Designing a nanobody against ketohydroxyglutarate aldolase

The target is ketohydroxyglutarate aldolase from Actinophytocola sp., possibly a single domain of it.

Target sequence: MVGQDWSRLPDQSRRSGVEHVLVSVADEALAEMSAVVDALRRAGLAVTEVLPSVGVVTGTVDSDTMPSLSAVPGVLAVEPDRGIQLPPPDSPVQ

Starting nanobody, numbered sequentially along the chain: EVQLVESGGGVVQPGGSLRLSCVASRIISDDDVMAWYRQTPGNQRDWLATIFDPEYAVYADSVKGRFTVSRDNAKNTVYLQMNSLRPEDTALYYCRDQPYKYWGQGTLVTVSS

A model of the two together, with the target as the first chain:
Amino acid sequence: MVGQDWSRLPDQSRRSGVEHVLVSVADEALAEMSAVVDALRRAGLAVTEVLPSVGVVTGTVDSDTMPSLSAVPGVLAVEPDRGIQLPPPDSPVQ
Amino acid sequence: EVQLVESGGGVVQPGGSLRLSCVASRIISDDDVMAWYRQTPGNQRDWLATIFDPEYAVYADSVKGRFTVSRDNAKNTVYLQMNSLRPEDTALYYCRDQPYKYWGQGTLVTVSS
């Protein structure tokens, strides 16, 4: 049968890396923004900023937890927050 | 200081079922968030499911509809019911205590004819 080398798995005692993320909330979930933010916190997101007018939550999360954030109801997308520039305050975009 | 012990792994035919258990050394309450992962050699850990509350769990697309996570807080145990198993489900399965980021040592599931 298949002879896999299970000894090559990562060291489970080490901490995961920390990811800076931007979470986009789906338009239909904006009315429930506080519930979405609460679910993200429970999933392991350390929230830095909540931008309700544009449906964005930023924060940090460990790399092993990051994939679960996109499955939280109301979440549209999870992206790396590595220099993403928001429109200026006088922009016509809301 | 938190210990997690997975069990219930074994060898099963394609299309079969297994139920994995994860027993924690601490009291698990409805507020605790527990998760299941799997890993094969040379690959990153795959997130499978997270249980937030007895009635609230989320799943990776690859297992949605086939796997169900549940908990029995009286036994400090989280379960993963795996149905319709496929050869690609062969892996070492881990539970994780999300607040403390601790892992169990894993239980091996082999799906093979």

All structures and binding effects described here are computed predictions, not measurements.

1. The binder's Phe52→Tyr (CDR2) is paired with Arg96→Phe (CDR3). Phe52 rests against target Arg42 and Ala43, with a backbone hydrogen bond to Arg42. Arg96 forms a salt bridge with target Asp62 and a hydrogen bond to Thr65. Is this mutant a stronger or a weaker candidate than the starting design? Prediction: weaker, it seems. It cannot be placed reliably on the target. Phenylalanine cannot supply arginine's charge or hydrogen bonding, but either substitution could be responsible.

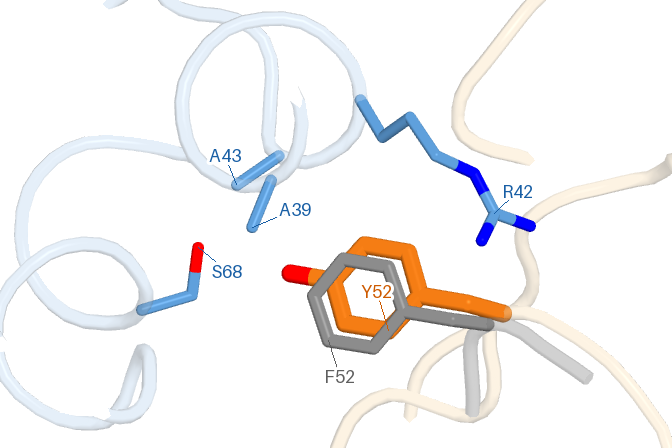
Phe52→Tyr beside target Ala39, Arg42, Ala43 and Ser68, with the old side chain gray, the new one orange and target residues blue. Each close-up shows one of several predicted models, with close polar atoms joined by dashes; only those that persist from model to model count as bonds in the text.

2. Asp31→Tyr (CDR1) comes with Tyr59→Arg (CDR2). Asp31 only grazes target Arg42, and Tyr59 has no lasting target contact. Would this mutant bind more weakly than the starting design, or more strongly? Prediction: probably neither; roughly equal. The new residues are just as uninvolved, although binder Lys101 now touches target Asp62. Both positions seem peripheral, and the starting design is kept.

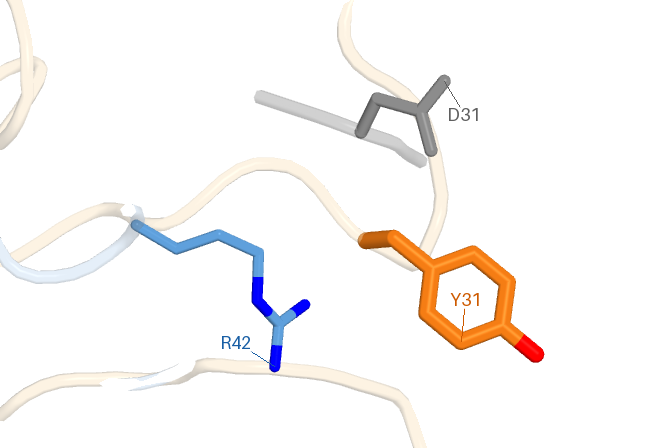
Asp31→Tyr near target Arg42.

3. This mutant combines Thr50→Leu, Asp53→Gln and Tyr56→Phe in CDR2 with Gln98→His in CDR3. Thr50 brushes target Ser68, Asp53 forms a salt bridge with Arg42, Tyr56 lies against Pro73, and Gln98 hydrogen-bonds to Thr65. Do these substitutions impair binding? Prediction: yes, severely. No dependable binding arrangement emerges, so the cause cannot be traced to any one change.

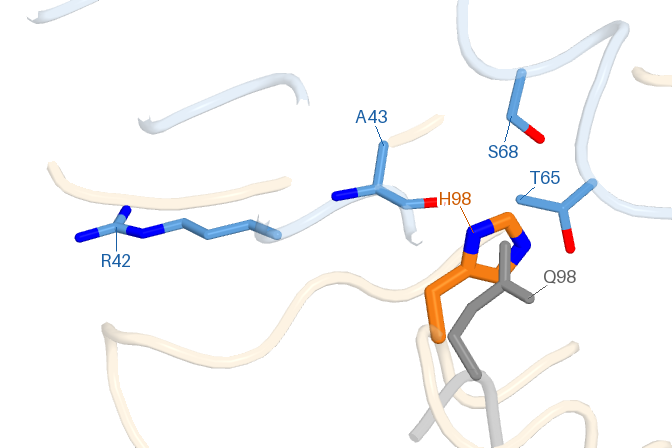
Gln98→His with target Arg42, Ala43, Thr65 and Ser68.

4. Asp31→Ser accompanies Phe52→Gln. Asp31 sits at the fringe of target Arg42, while the Phe52 ring covers Arg42 and Ala43. What does this pair do to binding? Prediction: it greatly impairs it. The mutant's position on the target is uncertain. Polar glutamine may be a poor cover for alanine's methyl group and the hydrocarbon stem of arginine, though the serine could also contribute.

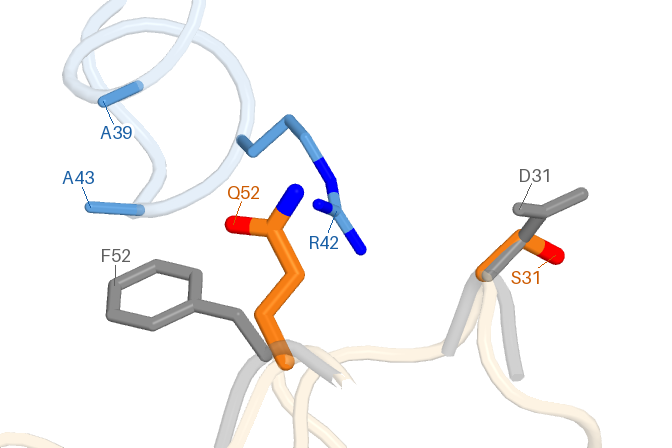
Phe52→Gln and Asp31→Ser laid onto the earlier design's pose, near target Ala39, Arg42 and Ala43.

5. Phe52→Tyr is now paired with Gln98→Thr. Phe52 contacts target Arg42 and Ala43, and Gln98 hydrogen-bonds to Thr65. Might this mutant bind more poorly? Prediction: yes, poorer binding is expected. No trustworthy complex is modelled. Mutant 1 shares Tyr52, hinting that the added hydroxyl is unwelcome, but the shorter threonine may also fail to reach target Thr65. The starting design remains the best design so far.

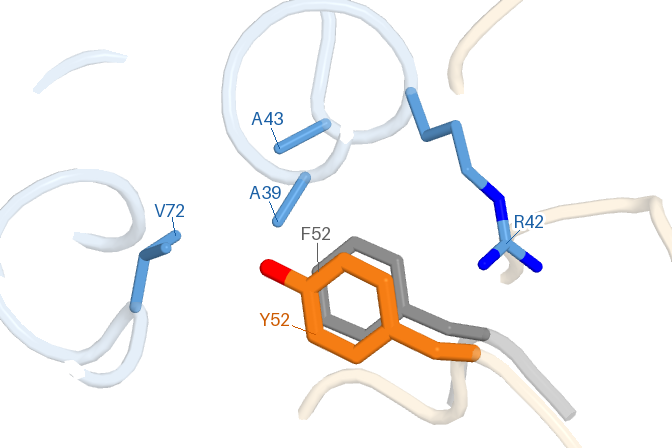
Phe52→Tyr with target Ala39, Arg42, Ala43 and Val72.

6. Asp31→Glu comes with Val58→Leu (CDR2). Asp31 grazes target Arg42, and Val58 touches Ala71 on a target helix. Should we expect the binder to improve? Prediction: yes, improvement is expected. Leu58 reaches target Val72 as well as Ala71, while Glu31 stays marginal. Binder Asp30 gains a backbone hydrogen bond to target Arg42, and binder Lys101 meets Asp62. The longer leucine plausibly covers more nonpolar surface, although its effect is not isolated. Both substitutions are carried forward.

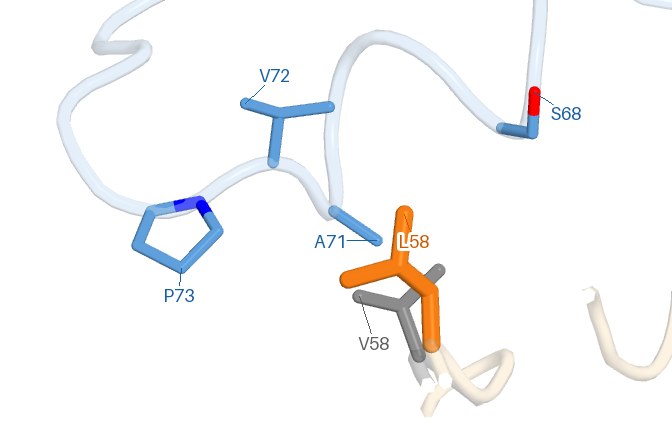
Val58→Leu with target Ser68, Ala71, Val72 and Pro73.

7. Phe52→Asp is combined with Leu58→Gln. Phe52 lies on target Arg42 and Ala43, and Leu58 on Ala71 and Val72. Is this a stronger or a weaker candidate than the best design so far? Prediction: much weaker, it seems. It finds no convincing placement. Aspartate might look like a partner for target Arg42, but both substitutions put polar groups where nonpolar side chains fitted, and shielding such groups from water is probably costly.

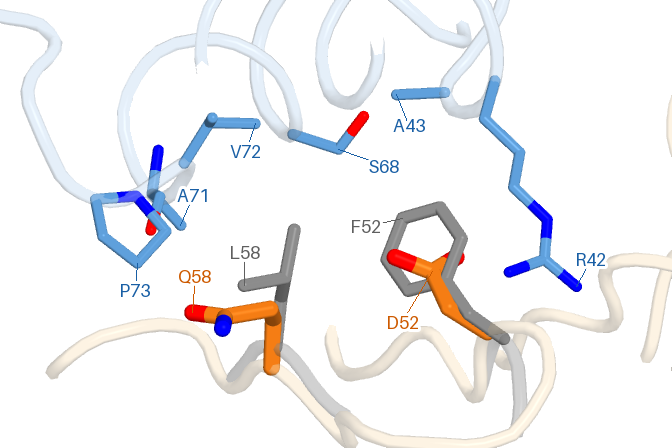
Leu58→Gln and Phe52→Asp laid onto the earlier design's pose, with target Arg42, Ala43, Ala71 and Val72.

8. Val33→Tyr (CDR1) joins Arg96→Lys. Val33 touches target Arg42, while Arg96 pairs with Asp62 and hydrogen-bonds to Thr65. Would this mutant bind more weakly or more strongly? Prediction: far more weakly, most likely. The binder shifts, leaving Tyr33 against target Gly44 and Lys96 paired with Asp64. Binder framework residues Tyr37 and Arg45 lose their packing and salt bridge, respectively, with target Asp64. The bulky tyrosine may force the move, but the lysine cannot be cleared on this evidence.

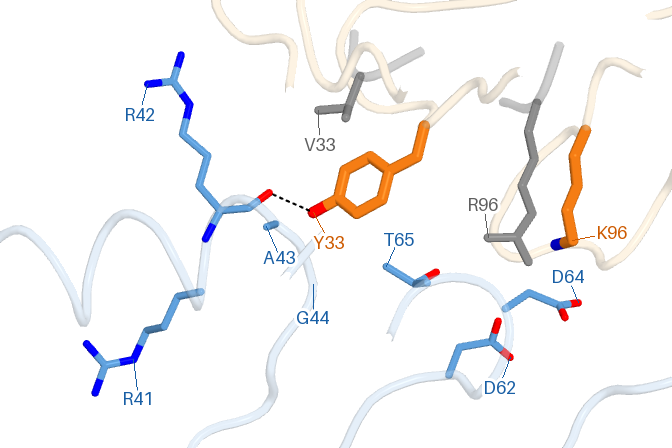
Arg96→Lys and Val33→Tyr with target Arg42, Gly44, Asp62, Asp64 and Thr65.

9. Tyr56→Phe comes with Leu58→Glu. Tyr56 rests on target Pro73, and Leu58 on neighbouring Ala71 and Val72. Does this pair impair binding? Prediction: yes, severely. The modelled complex is too uncertain to read contacts from. A charge against this nonpolar patch is a plausible cause, though Phe56 also appeared in the much weaker mutant 3.

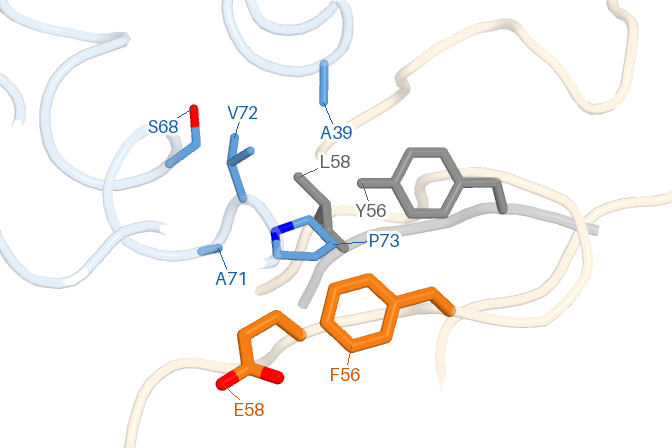
Leu58→Glu and Tyr56→Phe with target Ser68, Ala71, Val72 and Pro73.

10. Leu58→Trp accompanies Arg96→Thr. Leu58 covers target Ala71 and Val72, and Arg96 engages Asp62 and Thr65. What happens to binding? Prediction: it is greatly impaired. Trp58 adds contact with target Pro73 and a hydrogen bond to the Ser68 backbone, but Thr96 makes no lasting contact. Binder Phe52 and Asp53 also lose their polar links to target Arg42. The missing charge at 96, displacement by the large ring, or both may outweigh the gains. Mutant 6 is still the best design so far.

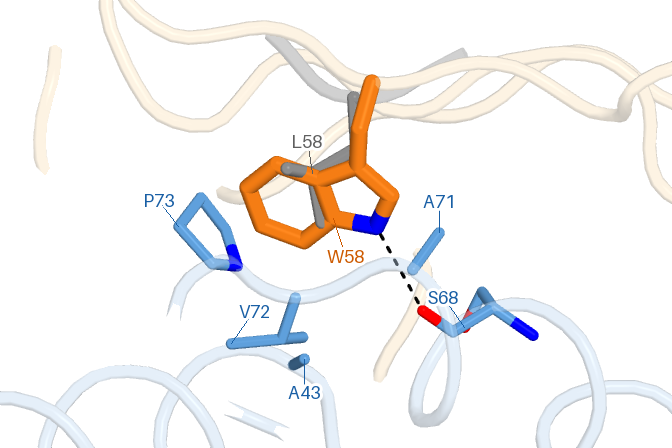
Leu58→Trp with target Ala43, Ser68, Ala71, Val72 and Pro73.

11. Phe52→Leu is paired with Asp53→Thr. Phe52 contacts target Arg42 and Ala43, and Asp53 forms a salt bridge with Arg42. Might this mutant bind more poorly? Prediction: no; binding should be similar. Leu52 preserves the old contacts, Thr53 simply leans on target Arg42, and binder Gln98 gains a hydrogen bond to the backbone of target Ala43. Neither the ring nor the salt bridge seems essential, although a gain and a loss could be cancelling. The pair is not kept.

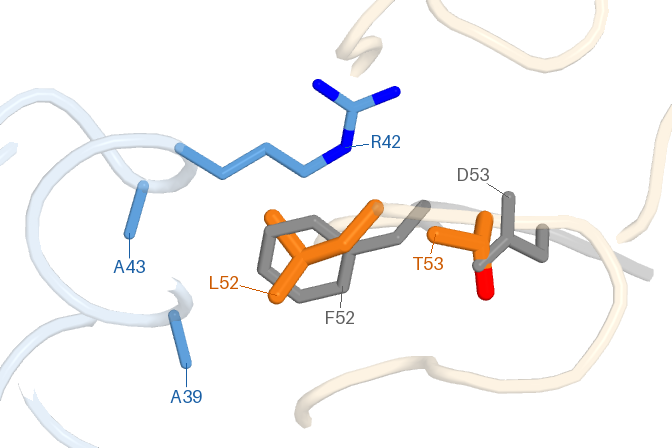
Phe52→Leu and Asp53→Thr with target Ala39, Arg42 and Ala43.

12. Phe52→Leu now comes with Tyr56→Leu. The old rings rest on target Arg42 and Ala43, and on Pro73, respectively. Should we expect the binder to improve? Prediction: yes, improvement is expected. The leucines keep those contacts, and binder Gln98 hydrogen-bonds to the target Ala43 backbone, though binder Asp30 loses its bond to Arg42 and Lys101 its packing against Asp62. Leucine may fit these surfaces more comfortably, but the contacts do not clearly explain the gain. Both substitutions are carried forward.

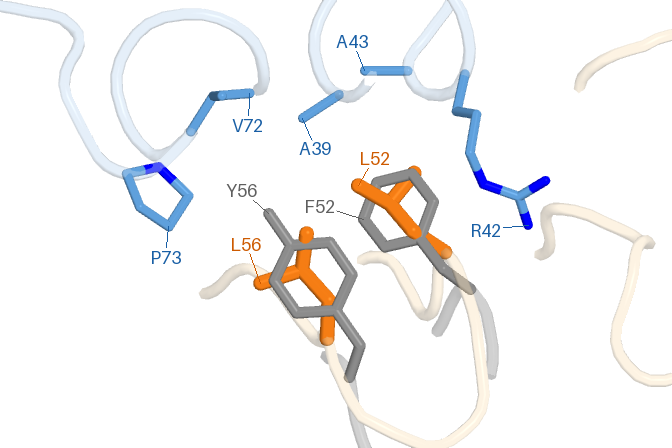
Phe52→Leu and Tyr56→Leu with target Arg42, Ala43, Val72 and Pro73.

13. Arg96→His joins Lys101→Glu, both in CDR3. Each old residue forms a salt bridge with target Asp62. Arg96 also hydrogen-bonds to target Thr65, and Lys101 has a backbone hydrogen bond to target Arg14. Is this a stronger or a weaker candidate? Prediction: much weaker, it seems. His96 makes no steady contact, and Glu101 puts a negative charge beside target Asp62. Attraction has probably given way to repulsion, so mutant 12 is retained.

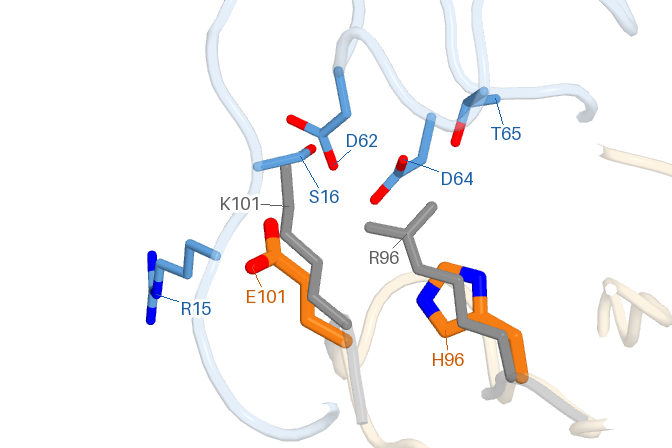
Lys101→Glu and Arg96→His with target Arg15, Ser16, Asp62, Asp64 and Thr65.

14. This mutant combines Ile28→Leu and Glu31→Asn in CDR1 with Arg96→Lys and Gln98→Ile. Ile28 has no steady target contact, and Glu31 grazes target Arg42. Arg96 engages target Asp62 and Thr65, and Gln98 bonds to the Ala43 backbone. Would it bind more weakly or more strongly? Prediction: more strongly, most likely. Lys96 keeps arginine's partners and adds a salt bridge to target Asp64, while binder Tyr37 gains a hydrogen bond to Thr65. Ile98 only skims the target, and Leu28 and Asn31 stay peripheral. Lysine's fit between the aspartates may help, though it did not rescue mutant 8 and is not isolated here. All four substitutions are carried forward.

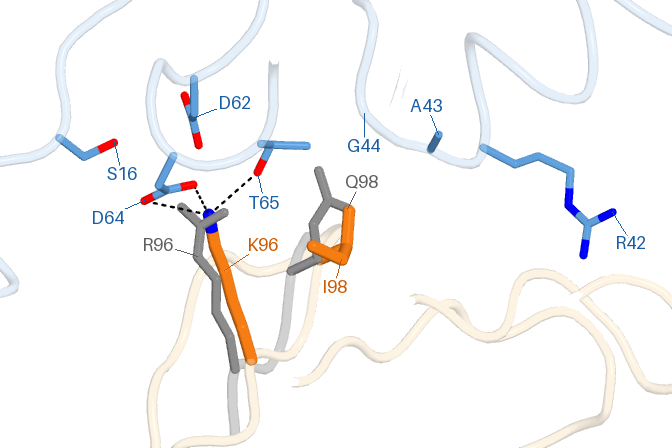
Arg96→Lys and Gln98→Ile with target Arg42, Ala43, Gly44, Asp62, Asp64 and Thr65.

15. Asn31→Asp comes with Lys96→Arg. Asn31 brushes target Arg42, while Lys96 links Asp62, Asp64 and Thr65. Does this pair impair binding? Prediction: yes, binding is impaired. Asp31 gains a backbone hydrogen bond to target Arg42, but Arg96 misses Asp64. The binder's framework also loses hydrogen bonds from Tyr37 to target Thr65 and from Arg45 to the Gln12 backbone. Since position 31 has accepted varied side chains, losing lysine is the likelier cause. Mutant 14 stays.

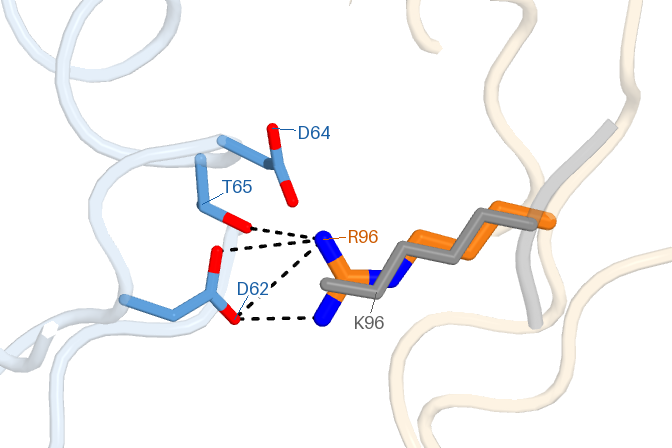
Lys96→Arg with target Asp62, Asp64 and Thr65.

16. Asp53→Asn is paired with Tyr59→Phe. Asp53 forms a salt bridge with target Arg42, and Tyr59 lightly touches Ala71. What does this pair do to binding? Prediction: it leaves binding about unchanged. Asn53 only grazes target Arg42, and Phe59 stays at the edge of Ala71. As in mutant 11, the salt bridge seems dispensable, perhaps because water competes for its charges. Neither substitution is kept.

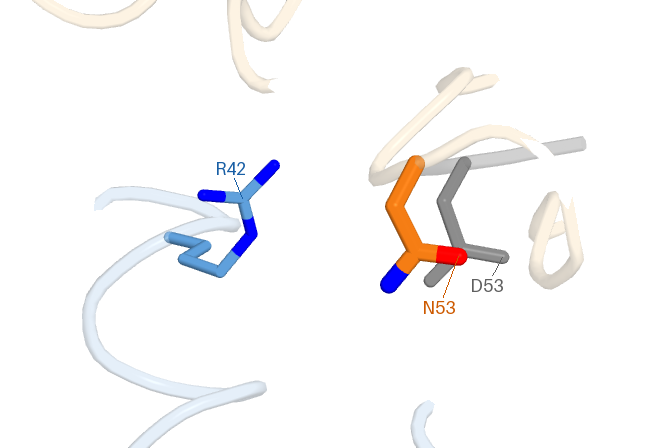
Asp53→Asn near target Arg42.

The best design overall is mutant 14, predicted to bind far better than the starting design and with a confidently modelled interface. It carries Ile28→Leu, Asp31→Asn, Phe52→Leu, Tyr56→Leu, Val58→Leu, Arg96→Lys and Gln98→Ile.

Final sequence: EVQLVESGGGVVQPGGSLRLSCVASRILSDNDVMAWYRQTPGNQRDWLATILDPELALYADSVKGRFTVSRDNAKNTVYLQMNSLRPEDTALYYCKDIPYKYWGQGTLVTVSS

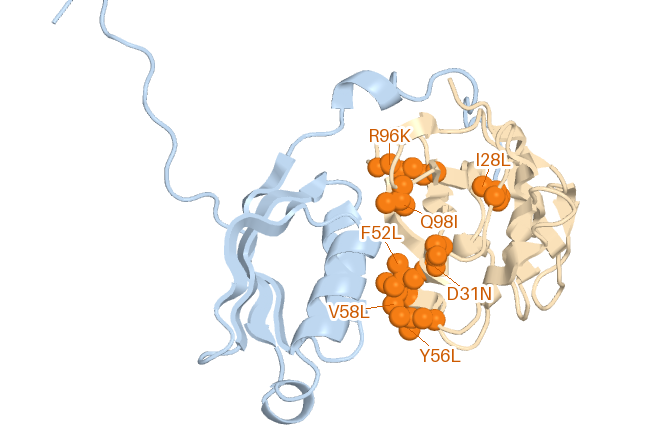
The whole final complex, with the target pale blue, the binder pale orange and side chains that differ from the start as orange spheres.

For this target, the predictions favor medium-sized nonpolar side chains in the binder's CDR2: leucine at 52 against target Arg42 and Ala43, at 56 against Pro73, and at 58 against Ala71 and Val72. In CDR3 they favor positive charge, with Lys96 reaching target Asp62, Asp64 and Thr65, and Lys101 beside Asp62. Binder positions 31 and 59 appear tolerant, and 53 need not be charged.

The binder's framework also carries much of the modelled interface, though it was never varied. Its Trp47 lies on target Pro67, Ser68 and Ala71, Tyr37 and Trp103 meet Asp64, and Arg45 and Tyr94 hydrogen-bond to Gln12. Binder Pro41, Leu92 and Leu108 help cover target Trp6 and Leu9.

Although every substitution was tested alongside others, the predictions argue against polar or charged side chains at binder positions 52 and 58, bulky rings at 33 and 58, loss of the positive charge at 96, and negative charge at 101 beside target Asp62.